A nanobody against the transcriptional regulator Rv1152

The binder covered a surface of Rv1152, a bacterial helix-turn-helix transcriptional regulator, formed by the amino terminus, the end of a helix with its following loop, and a stretch further along the chain. Nonpolar side chains lay there among charged groups and exposed backbone. All structures and outcomes described here were computed, so they are plausible predictions that have not been checked by measurement.

Target sequence: MELRDWLRVDVKAGKPLFDQLRTQVIDGVRAGALPPGTRLPTVRDLAGQLGVAANTVARAYRELESAAIVETRGRFGTFISRFDPTDAAMAAAAKEYVGVARALGLTKSDAMRYLTHVPDD

Starting nanobody: EVQLVESGGGLVQPGGSLRLSCAASGGTSSSNIVGWFRQAPGKEREFVAAIYLGYGNTAYADSVKGRFTISADNSKNTAYLQMNSLKPEDTAVYYCAKSRKLYNRDWGQGTLVTVSS

Modelled complex:
């Protein structure tokens, strides 16, 4: 399955294009359409296929790599990660978040209450 | 906690059609992605098709493009896989799935599709 067949760029959607690409790649991985180890197109190739600026695709790829959704193997390209980062990343973030709450004298219950105020999008 | 129930499998001749359904119940999953997978005897489970309920994006394995169509009815919490021009190679147990994590999914029990003369 080619990545361009999954991706749908909408300049009128009110979300930055790089964020649309980033989100849709993650969705494709979660759906099983982009298996672990899949090689992604080069930044230049994908940008050409979608009719978007190369910097838009490059930013999406950098953010995916930062979240460990993809990995770059030098001149060999960019690949969907074989490791699921979800549990480790979320555990680390939760520990950090509760640590901030504790430093302010708040309980874990207080910290969880604050989470309900964070916007969904 | 999400329960998935597939239905619509059966025996069909080559060139025939079947429509599979995947009903979701229970749980409050935030996943808007429904996928269909299949597993033929002695083979690994493979991706067939997926739909993103929010944007309506669909994807298909190359082996089923043009023959299979995935759709959803959000009011019934049900996804469908319309399978046309079936071939003996499509014989498999078909599973629907909803994503829980990046590579972790809730699976249904499966529905058997047999394509044979």
């Amino acid at each position: 399955m080619e990545l361009r067949d999954w991706l749908r760029v909408d300049v009128k959607a009110g979300k930055p294009l790089f964020d649309q690409l980033r989100t849709q790649v993650i969705d494709g991985v979660r759906a099983g359409a982009l298996p672990p180890g899949t090689r992604l197109p080069t930044v230049r190739d994908l940008a050409g296929q979608l009719g978007v600026a190369a910097n838009t695709v490059a930013r999406a790829y950098r953010e995916l790599e930062s979240a460990a959704i993809v990995e770059t193997r030098g001149r060999f390209g960019t690949f969907i990660s074989r490791f699921d980062p979800t549990d480790a990343a979320m555990a680390a973030a939760a520990k950090e978040y509760v640590g901030v709450a504790r430093a302010l004298g708040l309980t874990k219950s207080d910290a969880m209450r604050y989470l309900t105020h964070v916007p969904d999008d | 906690e999400v329960q998935l129930v597939e239905s619509g499998g059966g025996l069909v001749q080559p060139g025939g059609s079947l429509r599979l359904s995947c009903a979701a119940s229970g749980g409050t999953s935030s996943s808007n992605i429904v996928g269909w997978f299949r597993q033929a005897p002695g083979k690994e489970r493979e991706f067939v098709a997926a739909i993103y309920l929010g944007y309506g994006n669909t994807a298909y394995a190359d082996s089923v493009k043009g023959r299979f169509t995935i759709s959803a009815d959000n009011s019934k919490n049900t996804a469908y896989l319309q399978m046309n021009s079936l071939k003996p190679e499509d014989t498999a147990v078909y599973y629907c799935a909803k994503s829980r994590k990046l590579y972790n999914r809730d699976w249904g029990q499966g529905t058997l599709v047999t394509v044979s003369s």

Residues are numbered sequentially along each chain, without an antibody numbering scheme. At the start, the binder's CDR1 and CDR2 loops lay over target W6, R8, D27 and A31, while framework residue F47 rested on target G32 and A33. CDR3 reached from target V29 and R30 to the stretch between S81 and D87. Each trial was made from the best design so far, called the parent.

1. When Y to E at position 52 and S to I at position 99 were introduced, predicted binding declined sharply. In the parent, Y52 lay against target W6 and D27, and S99 hydrogen-bonded to target R30. The mutant could not be placed reliably on the target. Glutamate may have been repelled by target D27, or isoleucine may have crowded R30, but the two effects could not be separated.

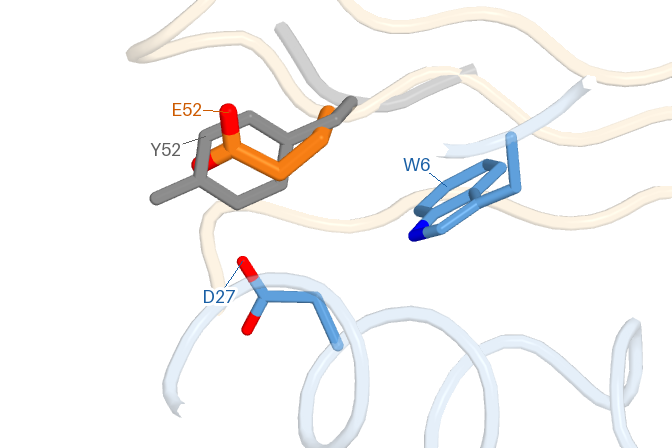
Y to E at position 52 beside target W6 and D27, with the old side chain gray, the new one orange and target residues blue. Throughout, dashed lines are the polar contacts of just the one model drawn; only those that persist from model to model count as bonds in the text.

2. Y to N at position 52, on its own, gave what was likely a better binder than the parent. This CDR2 residue still touched target W6, and it now formed a hydrogen bond with target D27, against which tyrosine had only rested. A compact, neutral hydrogen-bond donor probably suited the carboxylate better than the ring did. This design became the parent.

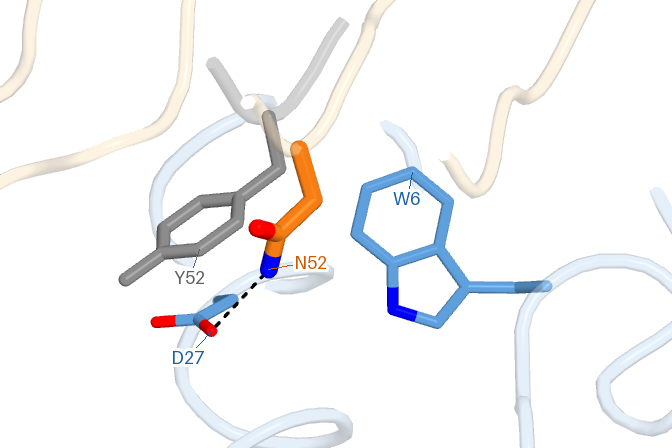
Y to N at position 52, with target W6 and D27.

3. If tested, S to N at position 31 with S to D at position 99 was expected to come out far behind the parent. Binder S31 had only grazed target R30, whereas S99 had packed against it. No dependable binding arrangement emerged for the mutant, so contacts could not explain the loss. An acid near an arginine can look attractive, but charge pairing alone was a poor guide here.

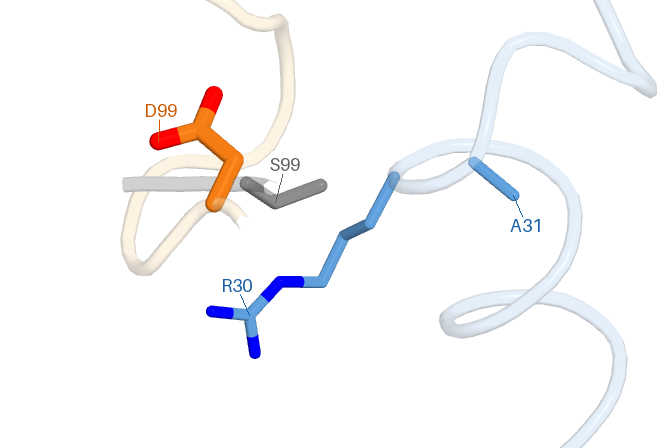
S to D at position 99, with target R30 and A31.

4. With N to Y at position 57 and L to Y at position 102 in place, the binder was predicted to underperform the parent. Binder Y57 touched target R8 and Q24 but lacked the asparagine's hydrogen bond to the backbone of target W6. Binder N52 also lost contact with W6, and Y55 with target Q24. In CDR3, Y102 reached target I26 and R30 but no longer packed against D84. Disruption around W6 was a plausible cause, although neither mutation was tried alone.

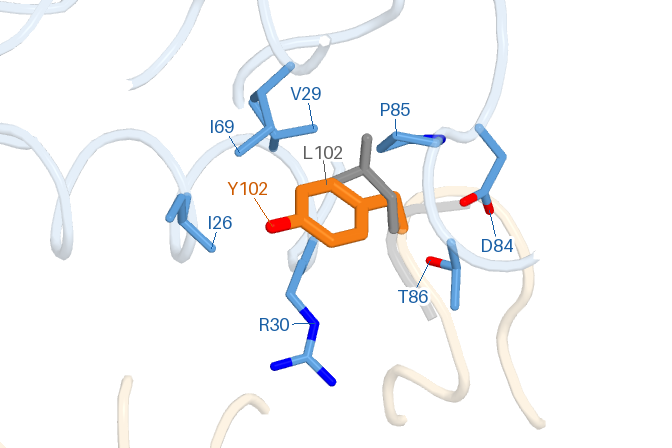
L to Y at position 102, among target residues including I26, V29, R30, I69 and D84.

5. When S to A at position 30 and A to E at position 59 were introduced, modelled binding declined. Binder residue 30, previously at the fringe of the interface, gained a backbone hydrogen bond to target R30. Binder E59 touched target M1 and W6, just as alanine had. The contacts showed no obvious loss, though placing a carboxylate against these nonpolar side chains may have carried a desolvation cost.

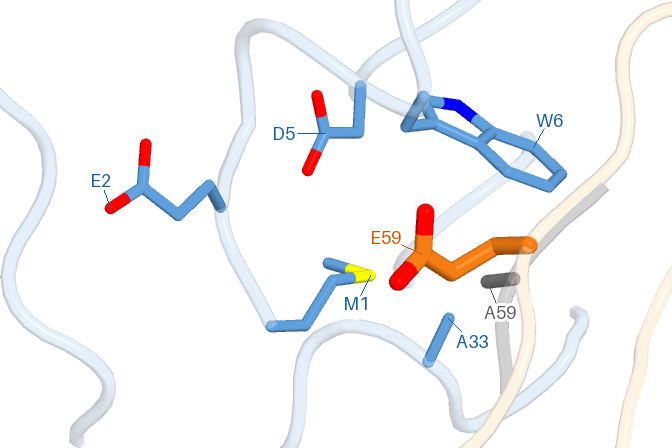
A to E at position 59, with target M1, E2, D5, W6 and A33.

6. S to R at position 31 with R to Y at position 100 likely made a poorer binder than the parent. Unlike serine, binder R31 reached target T23 and formed a salt bridge with D27, but it also approached the positive charge of target K15. Binder position 100 hardly met target R30 in either form. New hydrogen bonds appeared from binder G56, N57 and S99, so the contacts did not readily explain the result, unless repulsion from K15 outweighed the gains.

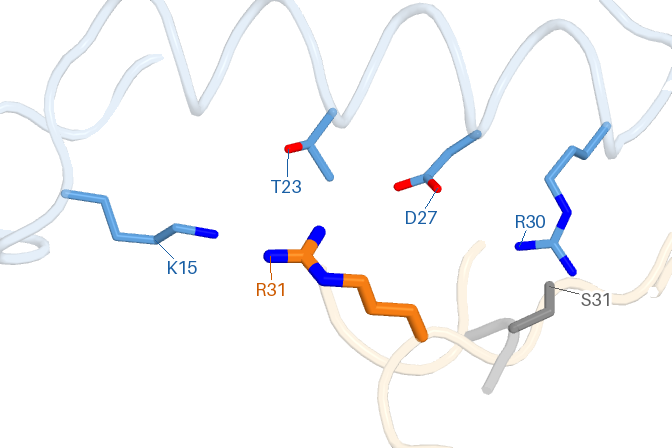
S to R at position 31, with target K15, T23, D27 and R30.

7. In a test, I to A at position 33 with K to G at position 101 was expected to come out ahead of the parent. Binder A33 stayed against target W6 and D27 but no longer reached A31. Binder G101 gave up the lysine's contact with target T86 and its salt bridge to D87, and its backbone bonded to target R30 instead. The backbone of binder S99 also bonded to R30, and binder N32 settled against target D27. Smaller side chains may have let the loops seat more closely, though the credit belonged to the pair. Both mutations were carried forward in the new parent.

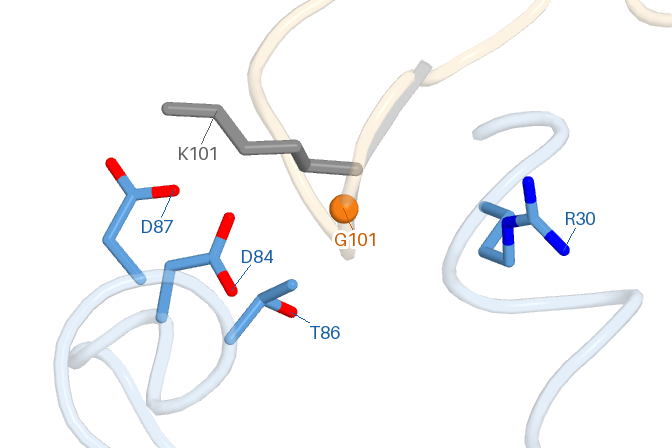
K to G at position 101, with target R30, D84, T86 and D87.

8. With L to N at position 102 in place, the binder was computed to underperform the parent. Leucine had nestled among target V29, I69, D84 and P85. Asparagine kept the backbone bond to D84 and added a hydrogen bond to target R30, but lost I69 and P85. The backbone bonds from binder S99 and G101 to R30 disappeared, as did the contact of binder N32 with target D27. This largely nonpolar patch seemed to prefer an aliphatic side chain.

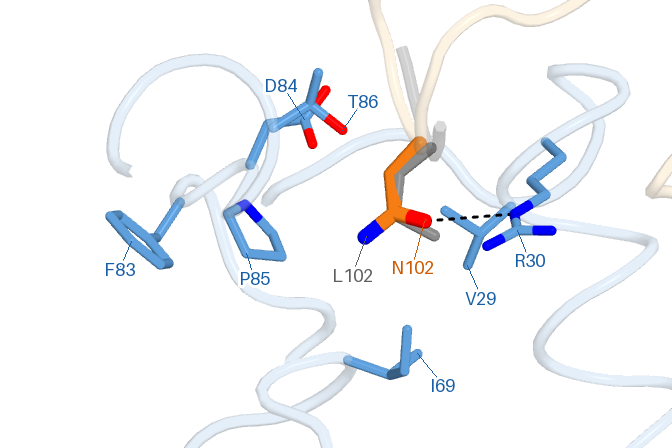
L to N at position 102, among target residues including V29, R30, I69, D84 and P85.

9. When I to L at position 51 and R to Y at position 105 were introduced, predicted binding declined. Binder residue 51 only brushed target W6 before and after. Binder Y105 kept the arginine's hydrogen bonds to the backbone of target V29 and R30, added a bond to G32 and leaned on R30. Binder N32 lost its contact with target D27, but otherwise the contacts offered little explanation.

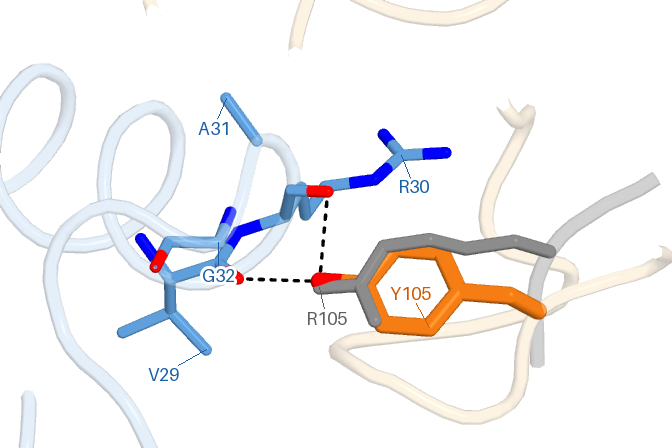
R to Y at position 105, with target V29, R30, A31 and G32.

10. S to W at position 99 with R to Y at position 105 likely gave a far poorer binder than the parent. Both original residues had hydrogen-bonded to target R30, near the end of its helix. The mutant had no trustworthy placement, so its contacts were unknown. Two aromatic rings converging on the same spot may have been more than it could accommodate.

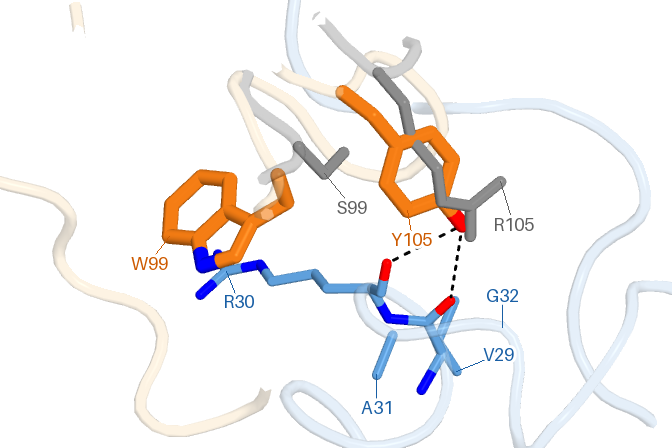
S to W at position 99 and R to Y at position 105, with target V29, R30, A31 and G32.

11. If tested, I to L at position 51 with S to W at position 99 was expected to fall behind the parent. Binder residue 51 again made only glancing contact with target W6. Binder W99 spread over target R30 and A31 but lost the backbone hydrogen bond to R30. Binder A50 gained contact with target A31, while binder N32 and A33 parted from target D27 and W6, respectively. The large indole may have shifted the neighboring loops.

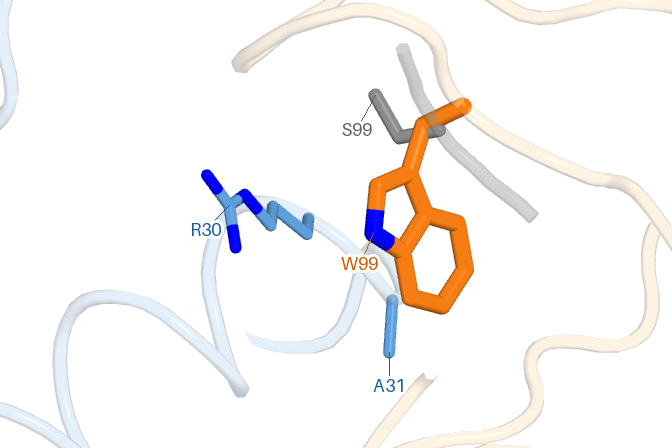
S to W at position 99, with target R30 and A31.

12. With G to K at position 54 and S to W at position 99 in place, the binder was predicted to underperform the parent. Binder G54 had made no consistent contact, whereas K54 brought a positive charge near target K15. Binder W99 again exchanged its backbone bond to target R30 for contact with A31. Either mutation could have been costly, and a new hydrogen bond from binder N32 to target D27 apparently did not compensate.

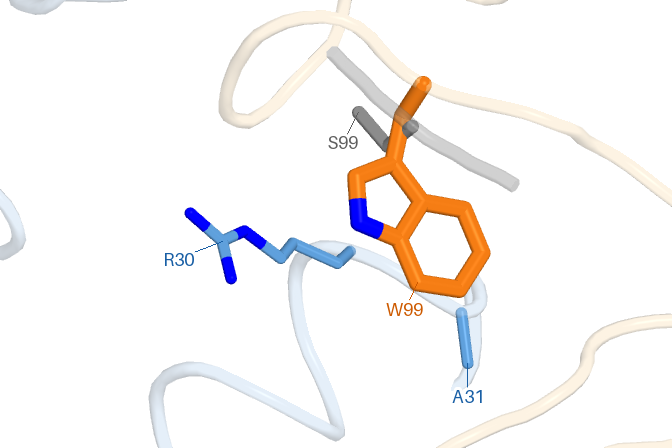
S to W at position 99, beside target R30 and A31.

13. When R to Y at position 105 was introduced alone, modelled binding declined. Tyrosine again bonded to the backbone of target V29, R30 and G32, and binder N57 and N104 gained hydrogen bonds to target Q24 and D84, respectively. Binder N32, however, lost its contact with target D27. The decline in trial 9 therefore did not require the mutation at position 51. Arginine's positive charge may better suit the carbonyls exposed at a helix end.

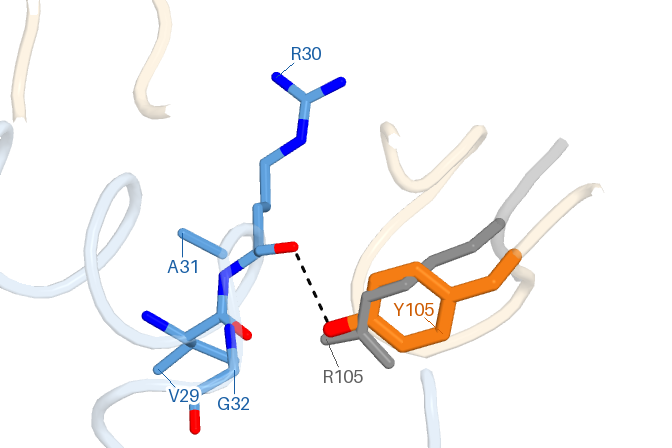
R to Y at position 105, beside target V29, R30, A31 and G32.

14. S to W at position 99, by itself, likely made a poorer binder than the parent. Tryptophan covered target R30 and A31 and hydrogen-bonded to the R30 backbone, but the bond from its own backbone was gone, and binder N32 left target D27. Bulk at position 99 thus appeared unfavorable in its own right. The larger fall in trial 10 was consistent with two harmful mutations compounding.

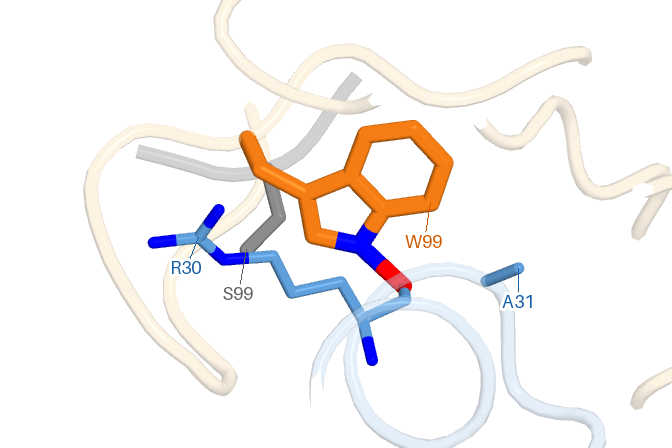
S to W at position 99, shown with target R30 and A31.

15. In a test, Y to S at position 55 with G to E at position 101 was expected to finish far behind the parent. Binder Y55 had lain across target R8, Q20 and Q24, whereas serine offered only a backbone hydrogen bond to R8. Binder E101 touched target T86, lost the backbone bond to target R30 and placed a negative charge near target D84 and D87. Binder S30 gained a bond to R30, while N32 lost target D27. Lost packing and charge repulsion may both have contributed.

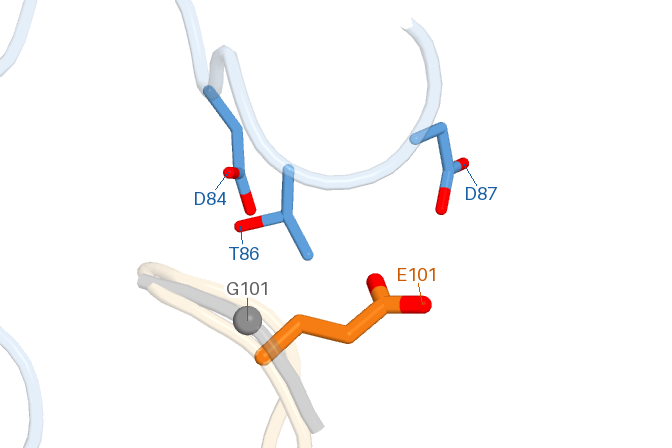
G to E at position 101, with target D84, T86 and D87.

16. With A to I at position 50 in place, the binder was predicted to underperform the parent by a wide margin. Alanine had touched target W6, and isoleucine also reached target A31 and A33. Binder F47 lost target G32 and met M1, binder K65 formed a salt bridge with target D5, and binder N32 left target D27. This rearrangement suggested that the branched side chain acted as a wedge where there was room for little more than a methyl group.

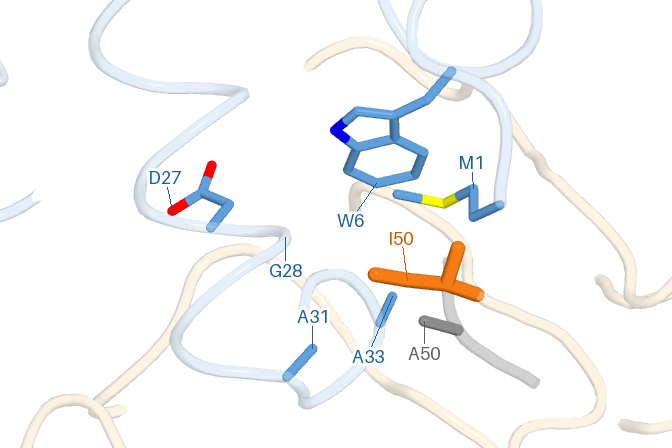
A to I at position 50, with target M1, W6, D27, G28, A31 and A33.

The best design was the one from trial 7, carrying I to A at position 33, Y to N at position 52 and K to G at position 101. It was predicted to be a far better binder than the starting nanobody, with moderate confidence in the modelled interface.

Final sequence: EVQLVESGGGLVQPGGSLRLSCAASGGTSSSNAVGWFRQAPGKEREFVAAINLGYGNTAYADSVKGRFTISADNSKNTAYLQMNSLKPEDTAVYYCAKSRGLYNRDWGQGTLVTVSS

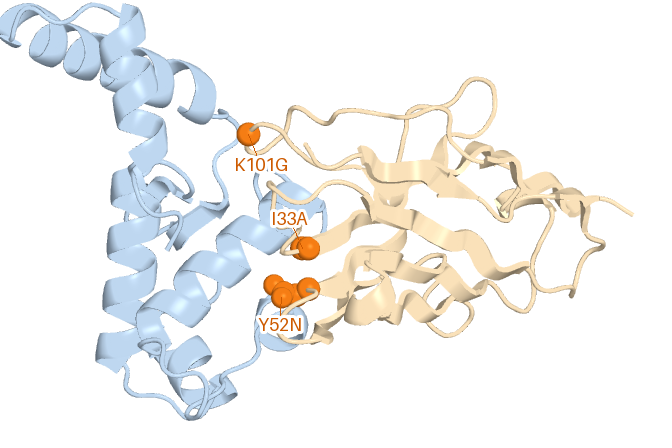
The final complex, with the target pale blue, the binder pale orange and the side chains that differ from the start as orange spheres.

Around target W6 and D27, the predictions favored compact binder residues: alanine at position 50 and a neutral hydrogen-bond donor, asparagine, at 52. The favored design also had binder A33 and A59 against W6, N57 bonded to the W6 backbone, and the Y55 ring across target R8, Q20 and Q24, although these positions were only ever changed alongside others.

Around target R30, the predictions favored a small serine at binder position 99 and, in company with A33, glycine at 101, both bonding through their backbones. They preferred leucine at 102 for the patch formed by target V29, I69 and P85, and arginine at 105 for the helix end. Binder Y103, which was never varied, lay against target V29, P36, F83 and D84, while framework F37 and F47 covered target G32.

The predictions argued against added bulk at binder positions 50 and 99, asparagine at 102 and tyrosine at 105. Less certainly, they argued against positive charge near target K15 and negative charge near target W6, D27, D84 or D87. Overall, they favored a close fit with backbone hydrogen bonds over larger side chains that added contacts in one place while disturbing them in another.